The target is a UTRA domain-containing protein from Enterobacteriaceae.

Target sequence: QTLAPLIAVTPSTELYRITGWGALEGHKVFYHETYINLEVAPGFIEQLENHSFSSVWEKCYQKETVVKKLIFKPVRMPGDISKYLGGSAGMPAILIEKHRADQQGNIVQIDIEYWRF

Starting nanobody, numbered sequentially along its chain: DVQLVESGGGLVNPGGSLRLSCAASGRTSDIHRYGWFRQAPGKEREFVVAIYKHGLAYDAVSLEGRFTISRDNAKNTVYLQINSLRPEDTAVYYCASTRDSKPTNFGKPSAVDYWGQGTLVTVSS

This is the structural model for those sequences.
Amino acid sequence: QTLAPLIAVTPSTELYRITGWGALEGHKVFYHETYINLEVAPGFIEQLENHSFSSVWEKCYQKETVVKKLIFKPVRMPGDISKYLGGSAGMPAILIEKHRADQQGNIVQIDIEYWRF
Amino acid sequence: DVQLVESGGGLVNPGGSLRLSCAASGRTSDIHRYGWFRQAPGKEREFVVAIYKHGLAYDAVSLEGRFTISRDNAKNTVYLQINSLRPEDTAVYYCASTRDSKPTNFGKPSAVDYWGQGTLVTVSS
């Protein structure tokens, strides 16, 4: 997966992956990987305790953002992710890839989400 | 006032796995982040992975997800699981932490408030 060209960075910029999960009624239902250049957004992760990713962009970085590209694919859940979510290795999942852009059309965030059925 | 002591380093074969531990002691209540850095011979200390008090983690994409951080609150201990070990992972691995009061980019060594002394991981070639 070559995501660096999709986020406008210099060759020397270290790209960071933020990982987490979401639950519904106490059950883990999805796992996410989120790609942001934390060197240009150095307080981003601290703001996520009580805010969505888009809310942080608006409130802390003065960027209104939109999802510019949205891809859905049926996949088999990678083994370590399925174990983490409490399911079987290779179980069916939906992969959702989202590209989020600012007002100028620059991609500022890419999300890769695995949702269990 | 915070001490970090790493353990678990050693010699491992390529493709293997290793779990490092970092025991934290002292005034740990205001630690916001724990993380792991490494330093290969002749190279600068580089960021590997971090975990926040609120549970989110982040890692460098260049490390291909082979490094996972976790914590055990009952033991006041942070772990680094290293999978699919390669000879280029040979390095001294350092536990690191920062206090709650600073919104900083933890990916830089200058942002770290407390360092451990390090534990050596050698991956045979």

All structures and binding effects described here are computed, not measured.

## Design 1: A57P, Y58F and D59W

Together, A57P, Y58F and D59W are expected to weaken the complex greatly. In the starting binder's CDR2, A57 and D59 form backbone hydrogen bonds with target T19 and R17, D59 adds a salt bridge to R17, and Y58 rests against target Y16, I18, L38 and I45. The variant cannot be placed reliably. Proline lacks an amide hydrogen and tryptophan lacks a charge, so either could be disruptive, but neither is tested alone.

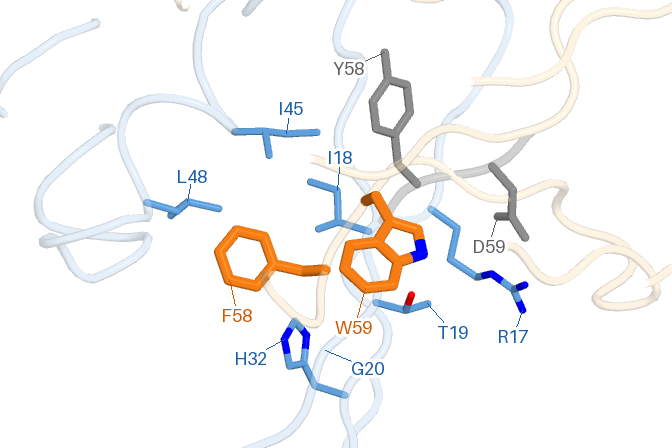
Y58F and D59W overlaid on the starting pose near target R17, I18 and I45, with old side chains gray, new ones orange and target residues blue. The close-ups each come from a single predicted structure, whose polar contacts are dashed; the text counts only contacts that most of the models share.

## Design 2: L56H

Should L56H be made, recognition of the target is predicted to continue about unaltered. This CDR2 leucine lies against target I18 and L48, whereas the more polar histidine keeps only I18. Losing the other contact appears to cost little, and the starting design remains the running best.

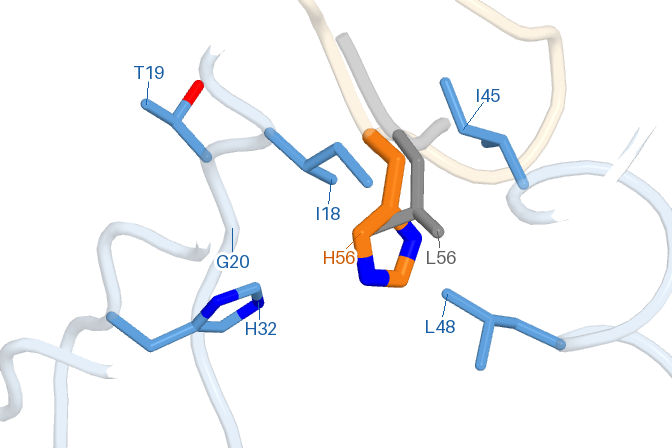
L56H beside target I18 and L48.

## Design 3: H54M and G107N

Predicted binding with H54M and G107N lies far above that of the running best. In CDR2, H54 touches target E49, while methionine finds no lasting partner. In CDR3, G107 only grazes target Y16, but asparagine lies against it and makes a hydrogen bond. Binder R33 also moves its salt bridge from target E46 to E49, and binder A60 and N105 gain contacts with target Y16 and P42, respectively.

A polar side chain that reaches the tyrosine is a plausible source of the gain, though the pair is tested together. Both substitutions are carried forward.

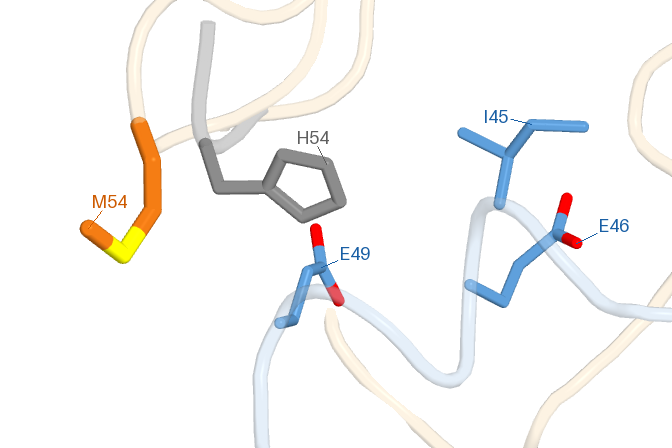
H54M near target I45, E46 and E49.

## Design 4: A57I

With A57I in place, predicted binding falls. Both alanine and isoleucine hydrogen-bond to target T19 backbone to backbone, so the larger side chain adds no contact of its own. Binder H32 even gains a hydrogen bond to target E49, and the contacts leave the decline unexplained.

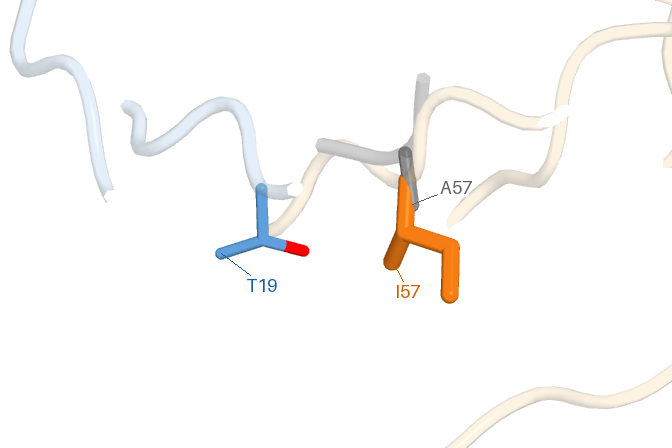
A57I opposite target T19.

## Design 5: D59E

Following D59E, the target is expected to be bound worse than by the running best. Glutamate keeps both the backbone hydrogen bond and the salt bridge with target R17, and also leans on that residue. No lost contact accounts for the result; perhaps the longer, more flexible side chain costs more to hold in position.

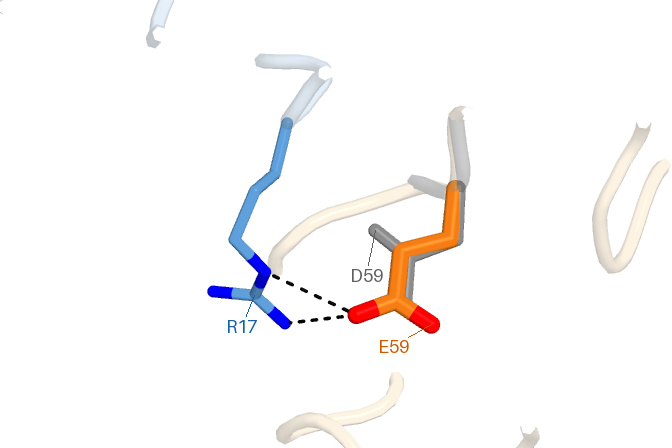
D59E alongside target R17.

## Design 6: R33S, L56F and D59E

R33S, L56F and D59E: a far worse binder, by prediction. In CDR1, serine gives up the arginine's contact with target E46 and its salt bridge to E49. Binder F56 reaches target H32 and F53 as well as I18 and L48, and binder E59 still pairs with target R17. D59E is already unfavorable alone, and the further loss could come from the missing charge, the bulkier ring or both.

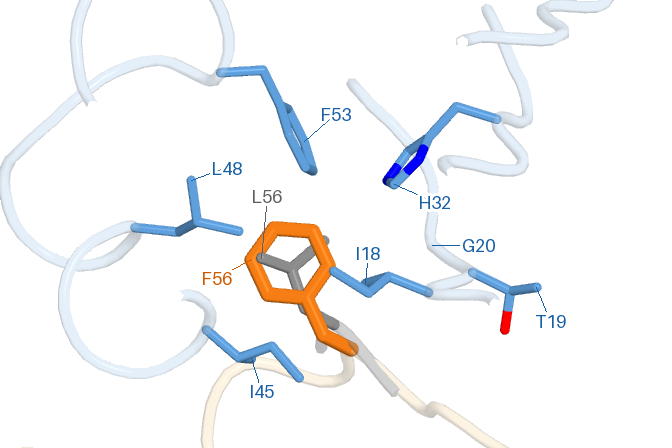
L56F among target I18, H32, L48 and F53.

## Design 7: L56F, F106T and N107S

The combination of L56F, F106T and N107S is expected to weaken the complex sharply. Binder F56 again makes its wider contacts, and S107 preserves the hydrogen bond to target Y16. However, T106 loses the backbone hydrogen bond from binder F106 to target E46, and binder R33 and N105 lose their bonds to target E49 and G43. No single cause is isolated, but the added contacts at position 56 do not rescue the design.

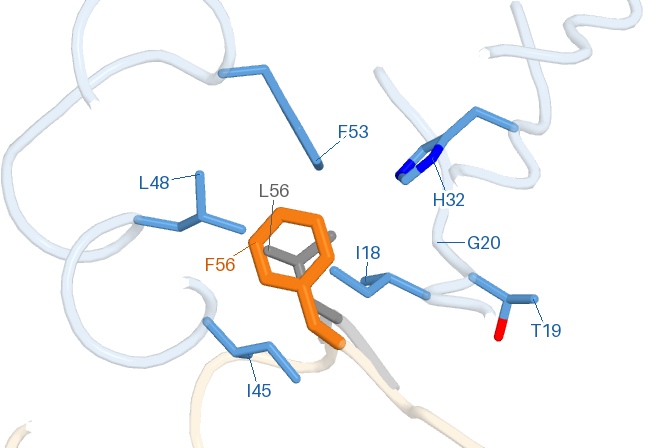
L56F with target I18, H32, I45, L48 and F53 around it.

## Design 8: Y58I

Modelling places Y58I above the running best. Isoleucine touches the same target residues as tyrosine, namely Y16, I18 and I45, so the gain involves no new partner. A compact aliphatic side chain may fit this largely hydrophobic patch better than a ring bearing a hydroxyl. Y58I joins H54M and G107N in the running best.

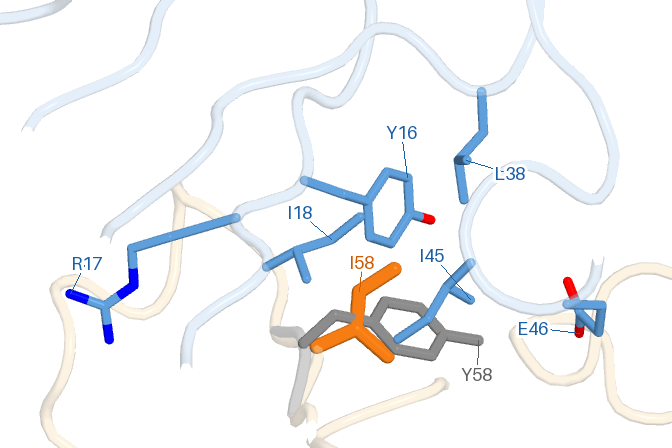
Y58I facing target Y16, I18 and I45.

## Design 9: M54H and T104A

With M54H and T104A in place, computed binding stays about level. Binder M54 by now rests on target L48 and E49, contacts that histidine does not maintain. In CDR3, position 104 only skims target E46 with either side chain. The apparent ease of restoring histidine hints that G107N supplies more of the gain in design 3. Neither substitution is kept.

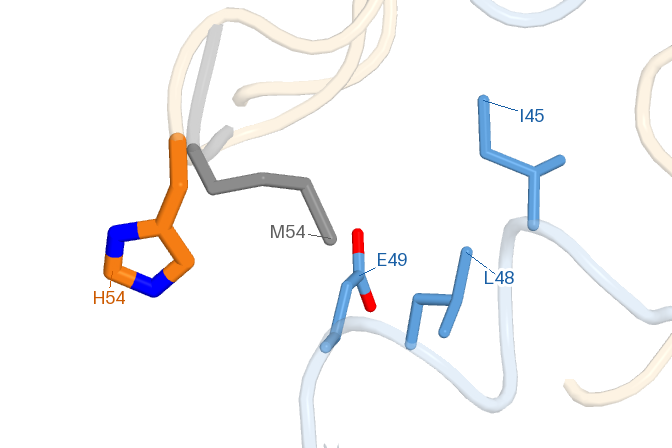
M54H close to target I45, L48 and E49.

## Design 10: A57T

Following A57T, the target is predicted to be bound about as well as by the running best, which stays unchanged. Threonine retains the backbone hydrogen bond with target T19. It is branched like the less favorable isoleucine, so branching alone is unlikely to be a problem here; its smaller size or polarity may matter.

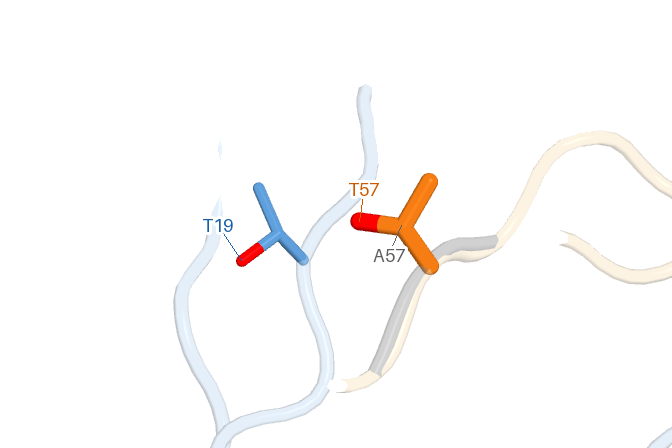
A57T next to target T19.

## Design 11: R33Y and N107D

R33Y with N107D: essentially no change in predicted binding. Tyrosine forfeits the salt bridge to target E49, while aspartate keeps the hydrogen bond and packing with target Y16. Binder N105 and F106 lose hydrogen bonds, but binder H32 gains one to target E49, and binder M54 and F106 reach target I45 and Y16. These exchanges may offset one another, and the pair is not carried forward.

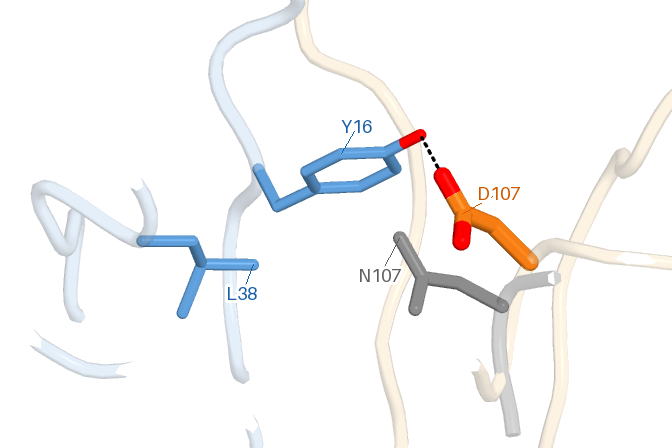
N107D near target Y16 and L38.

## Design 12: L56P

L56P is expected to weaken the complex with the target. In the running best, leucine nestles against target I18, L48 and F53, whereas proline only brushes I18 and T19. The loss probably reflects leaving this hydrophobic patch uncovered. Proline may also constrain the backbone just before binder residue 57 pairs with the target strand.

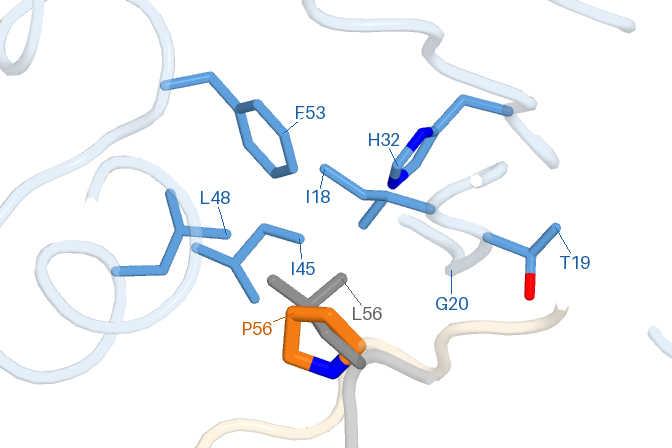
L56P beside target I18, T19, L48 and F53.

## Design 13: Y52L, A57T and T104Y

Should Y52L, A57T and T104Y be made, recognition of the target is predicted to improve. In CDR2, Y52 contacts target I45 and hydrogen-bonds to E46, while leucine rests against target E49 instead. Binder T57 keeps the backbone bond to target T19, and binder Y104 stays at the fringe of target E46. Binder F106 gains contacts with target Y16 and I45, although binder I58 loses target I18.

The smaller leucine may let F106 settle onto the hydrophobic surface. Since A57T is neutral alone, the gain probably involves Y52L or T104Y, but their effects are not separated. All three enter the running best.

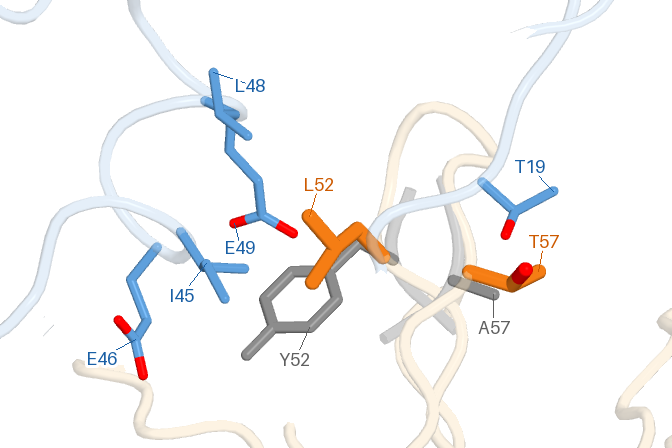
Y52L and A57T with target T19, I45, E46 and E49.

## Design 14: F106I

Modelling of F106I against the target places it below the running best. Phenylalanine spans target Y16, I45 and E46 and makes a backbone hydrogen bond to E46. Isoleucine retains only Y16. Although binder L52 picks up target I45, the broad ring seems better suited to bridging the target's strand and helix.

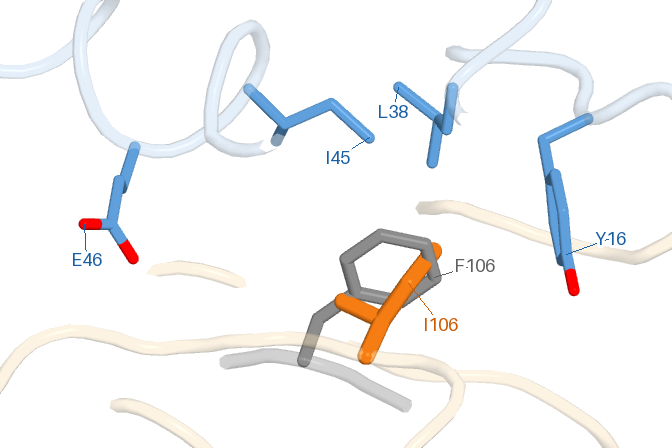
F106I among target Y16, L38, I45 and E46.

## Design 15: L56I

With L56I in place, expected binding stays roughly level. Leucine's packing against target I18, L48 and F53 gives way to glancing contacts with I18, T19 and L48. Proline loosens the same contacts and fares worse, so its penalty may owe something to backbone geometry or smaller size. The running best keeps leucine.

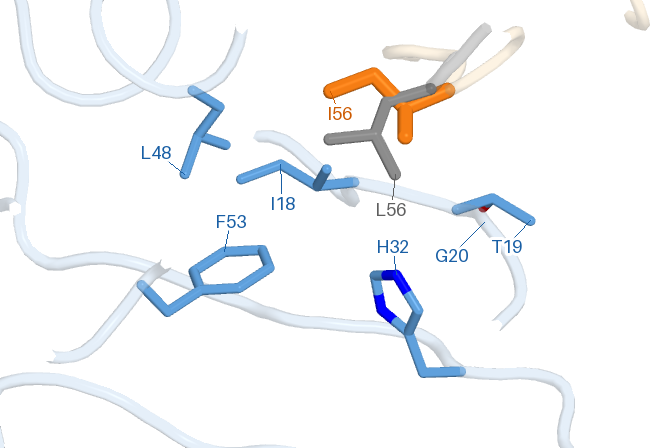
L56I near target I18, T19, L48 and F53.

## Design 16: R33V, T57I and F106Y

Following R33V, T57I and F106Y, the target is predicted to be bound far worse than by the running best. Valine cannot form the salt bridge to target E49. Binder I57 keeps its backbone bond to target T19, as it does in the unfavorable design 4. Binder Y106 still touches target I45 and E46 but loses Y16 and its backbone bond to E46, perhaps to accommodate the hydroxyl. Any of the three could contribute.

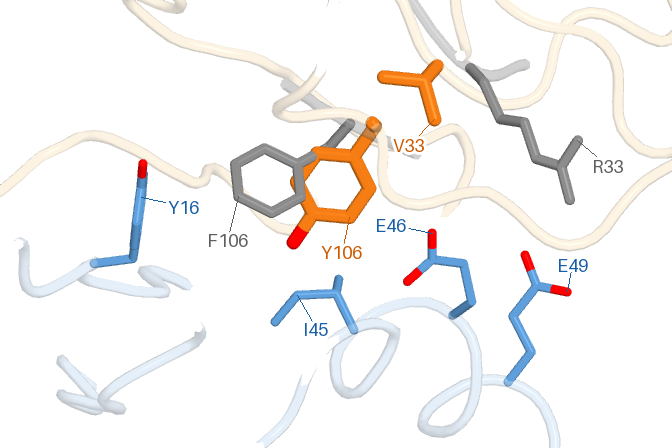
F106Y and R33V with target Y16, I45, E46 and E49.

## Design 17: L52N and I58V

L52N with I58V: a much worse binder in the model. Asparagine loses leucine's contact with target E49 and scarcely reaches I45. Valine still touches target Y16 and I45, while binder L56 loses target F53. Both substitutions remove nonpolar surface, which may loosen CDR2 packing, though their shares are unknown.

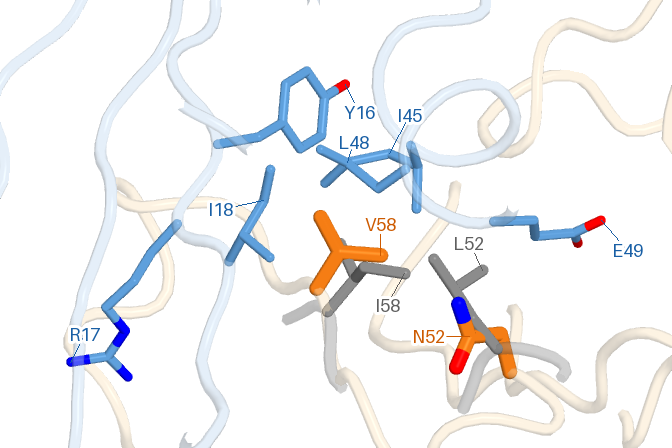
I58V and L52N near target Y16, I45 and E49.

## Design 18: I58E

I58E is expected to weaken the complex severely. Glutamate still lies against target Y16 and I45, probably at the cost of burying a charge on a hydrophobic patch. Nearby contacts suffer too: binder F106 loses its packing against target Y16, binder N107 its hydrogen bond to that tyrosine, and binder L56 its contact with target F53.

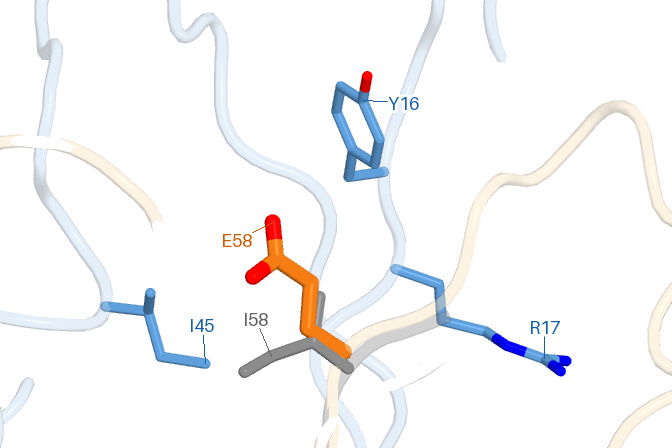
I58E facing target Y16, R17 and I45.

## What this target wants

Design 13 is the best overall, with predicted binding far better than at the start. It carries Y52L, H54M, A57T, Y58I, T104Y and G107N.

Final sequence: DVQLVESGGGLVNPGGSLRLSCAASGRTSDIHRYGWFRQAPGKEREFVVAILKMGLTIDAVSLEGRFTISRDNAKNTVYLQINSLRPEDTAVYYCASTRDSKPYNFNKPSAVDYWGQGTLVTVSS

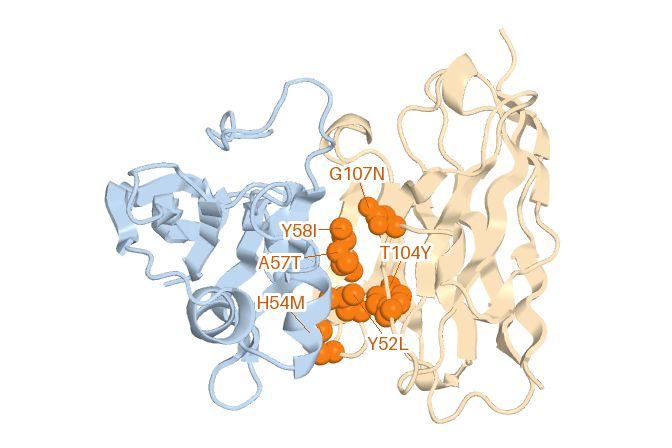
The final complex, with the target pale blue, the binder pale orange and side chains that differ from the start as orange spheres.

The predictions favor a binder whose backbone at positions 57, 59 and 61 pairs with target T19, R17 and L15. Along this stretch they prefer alanine or threonine to isoleucine at 57, and aspartate to glutamate for the salt bridge from 59.

Around target Y16 and I45, they favor isoleucine at binder position 58, phenylalanine at 106 and a small hydrogen-bonding residue such as asparagine at 107. Leucine at binder position 56 covers target I18, L48 and F53, though histidine and isoleucine are tolerated. Near target E49, the best design has leucine at 52 and arginine at 33, although that salt bridge appears dispensable in one combination. Preferences at binder positions 54 and 104 remain uncertain.

The predictions argue against a negative charge at binder position 58, proline at 56 and isoleucine at 106. They also disfavor trimming nonpolar bulk from 52 and 58 together, while phenylalanine at 56 appears only in combinations that fare badly.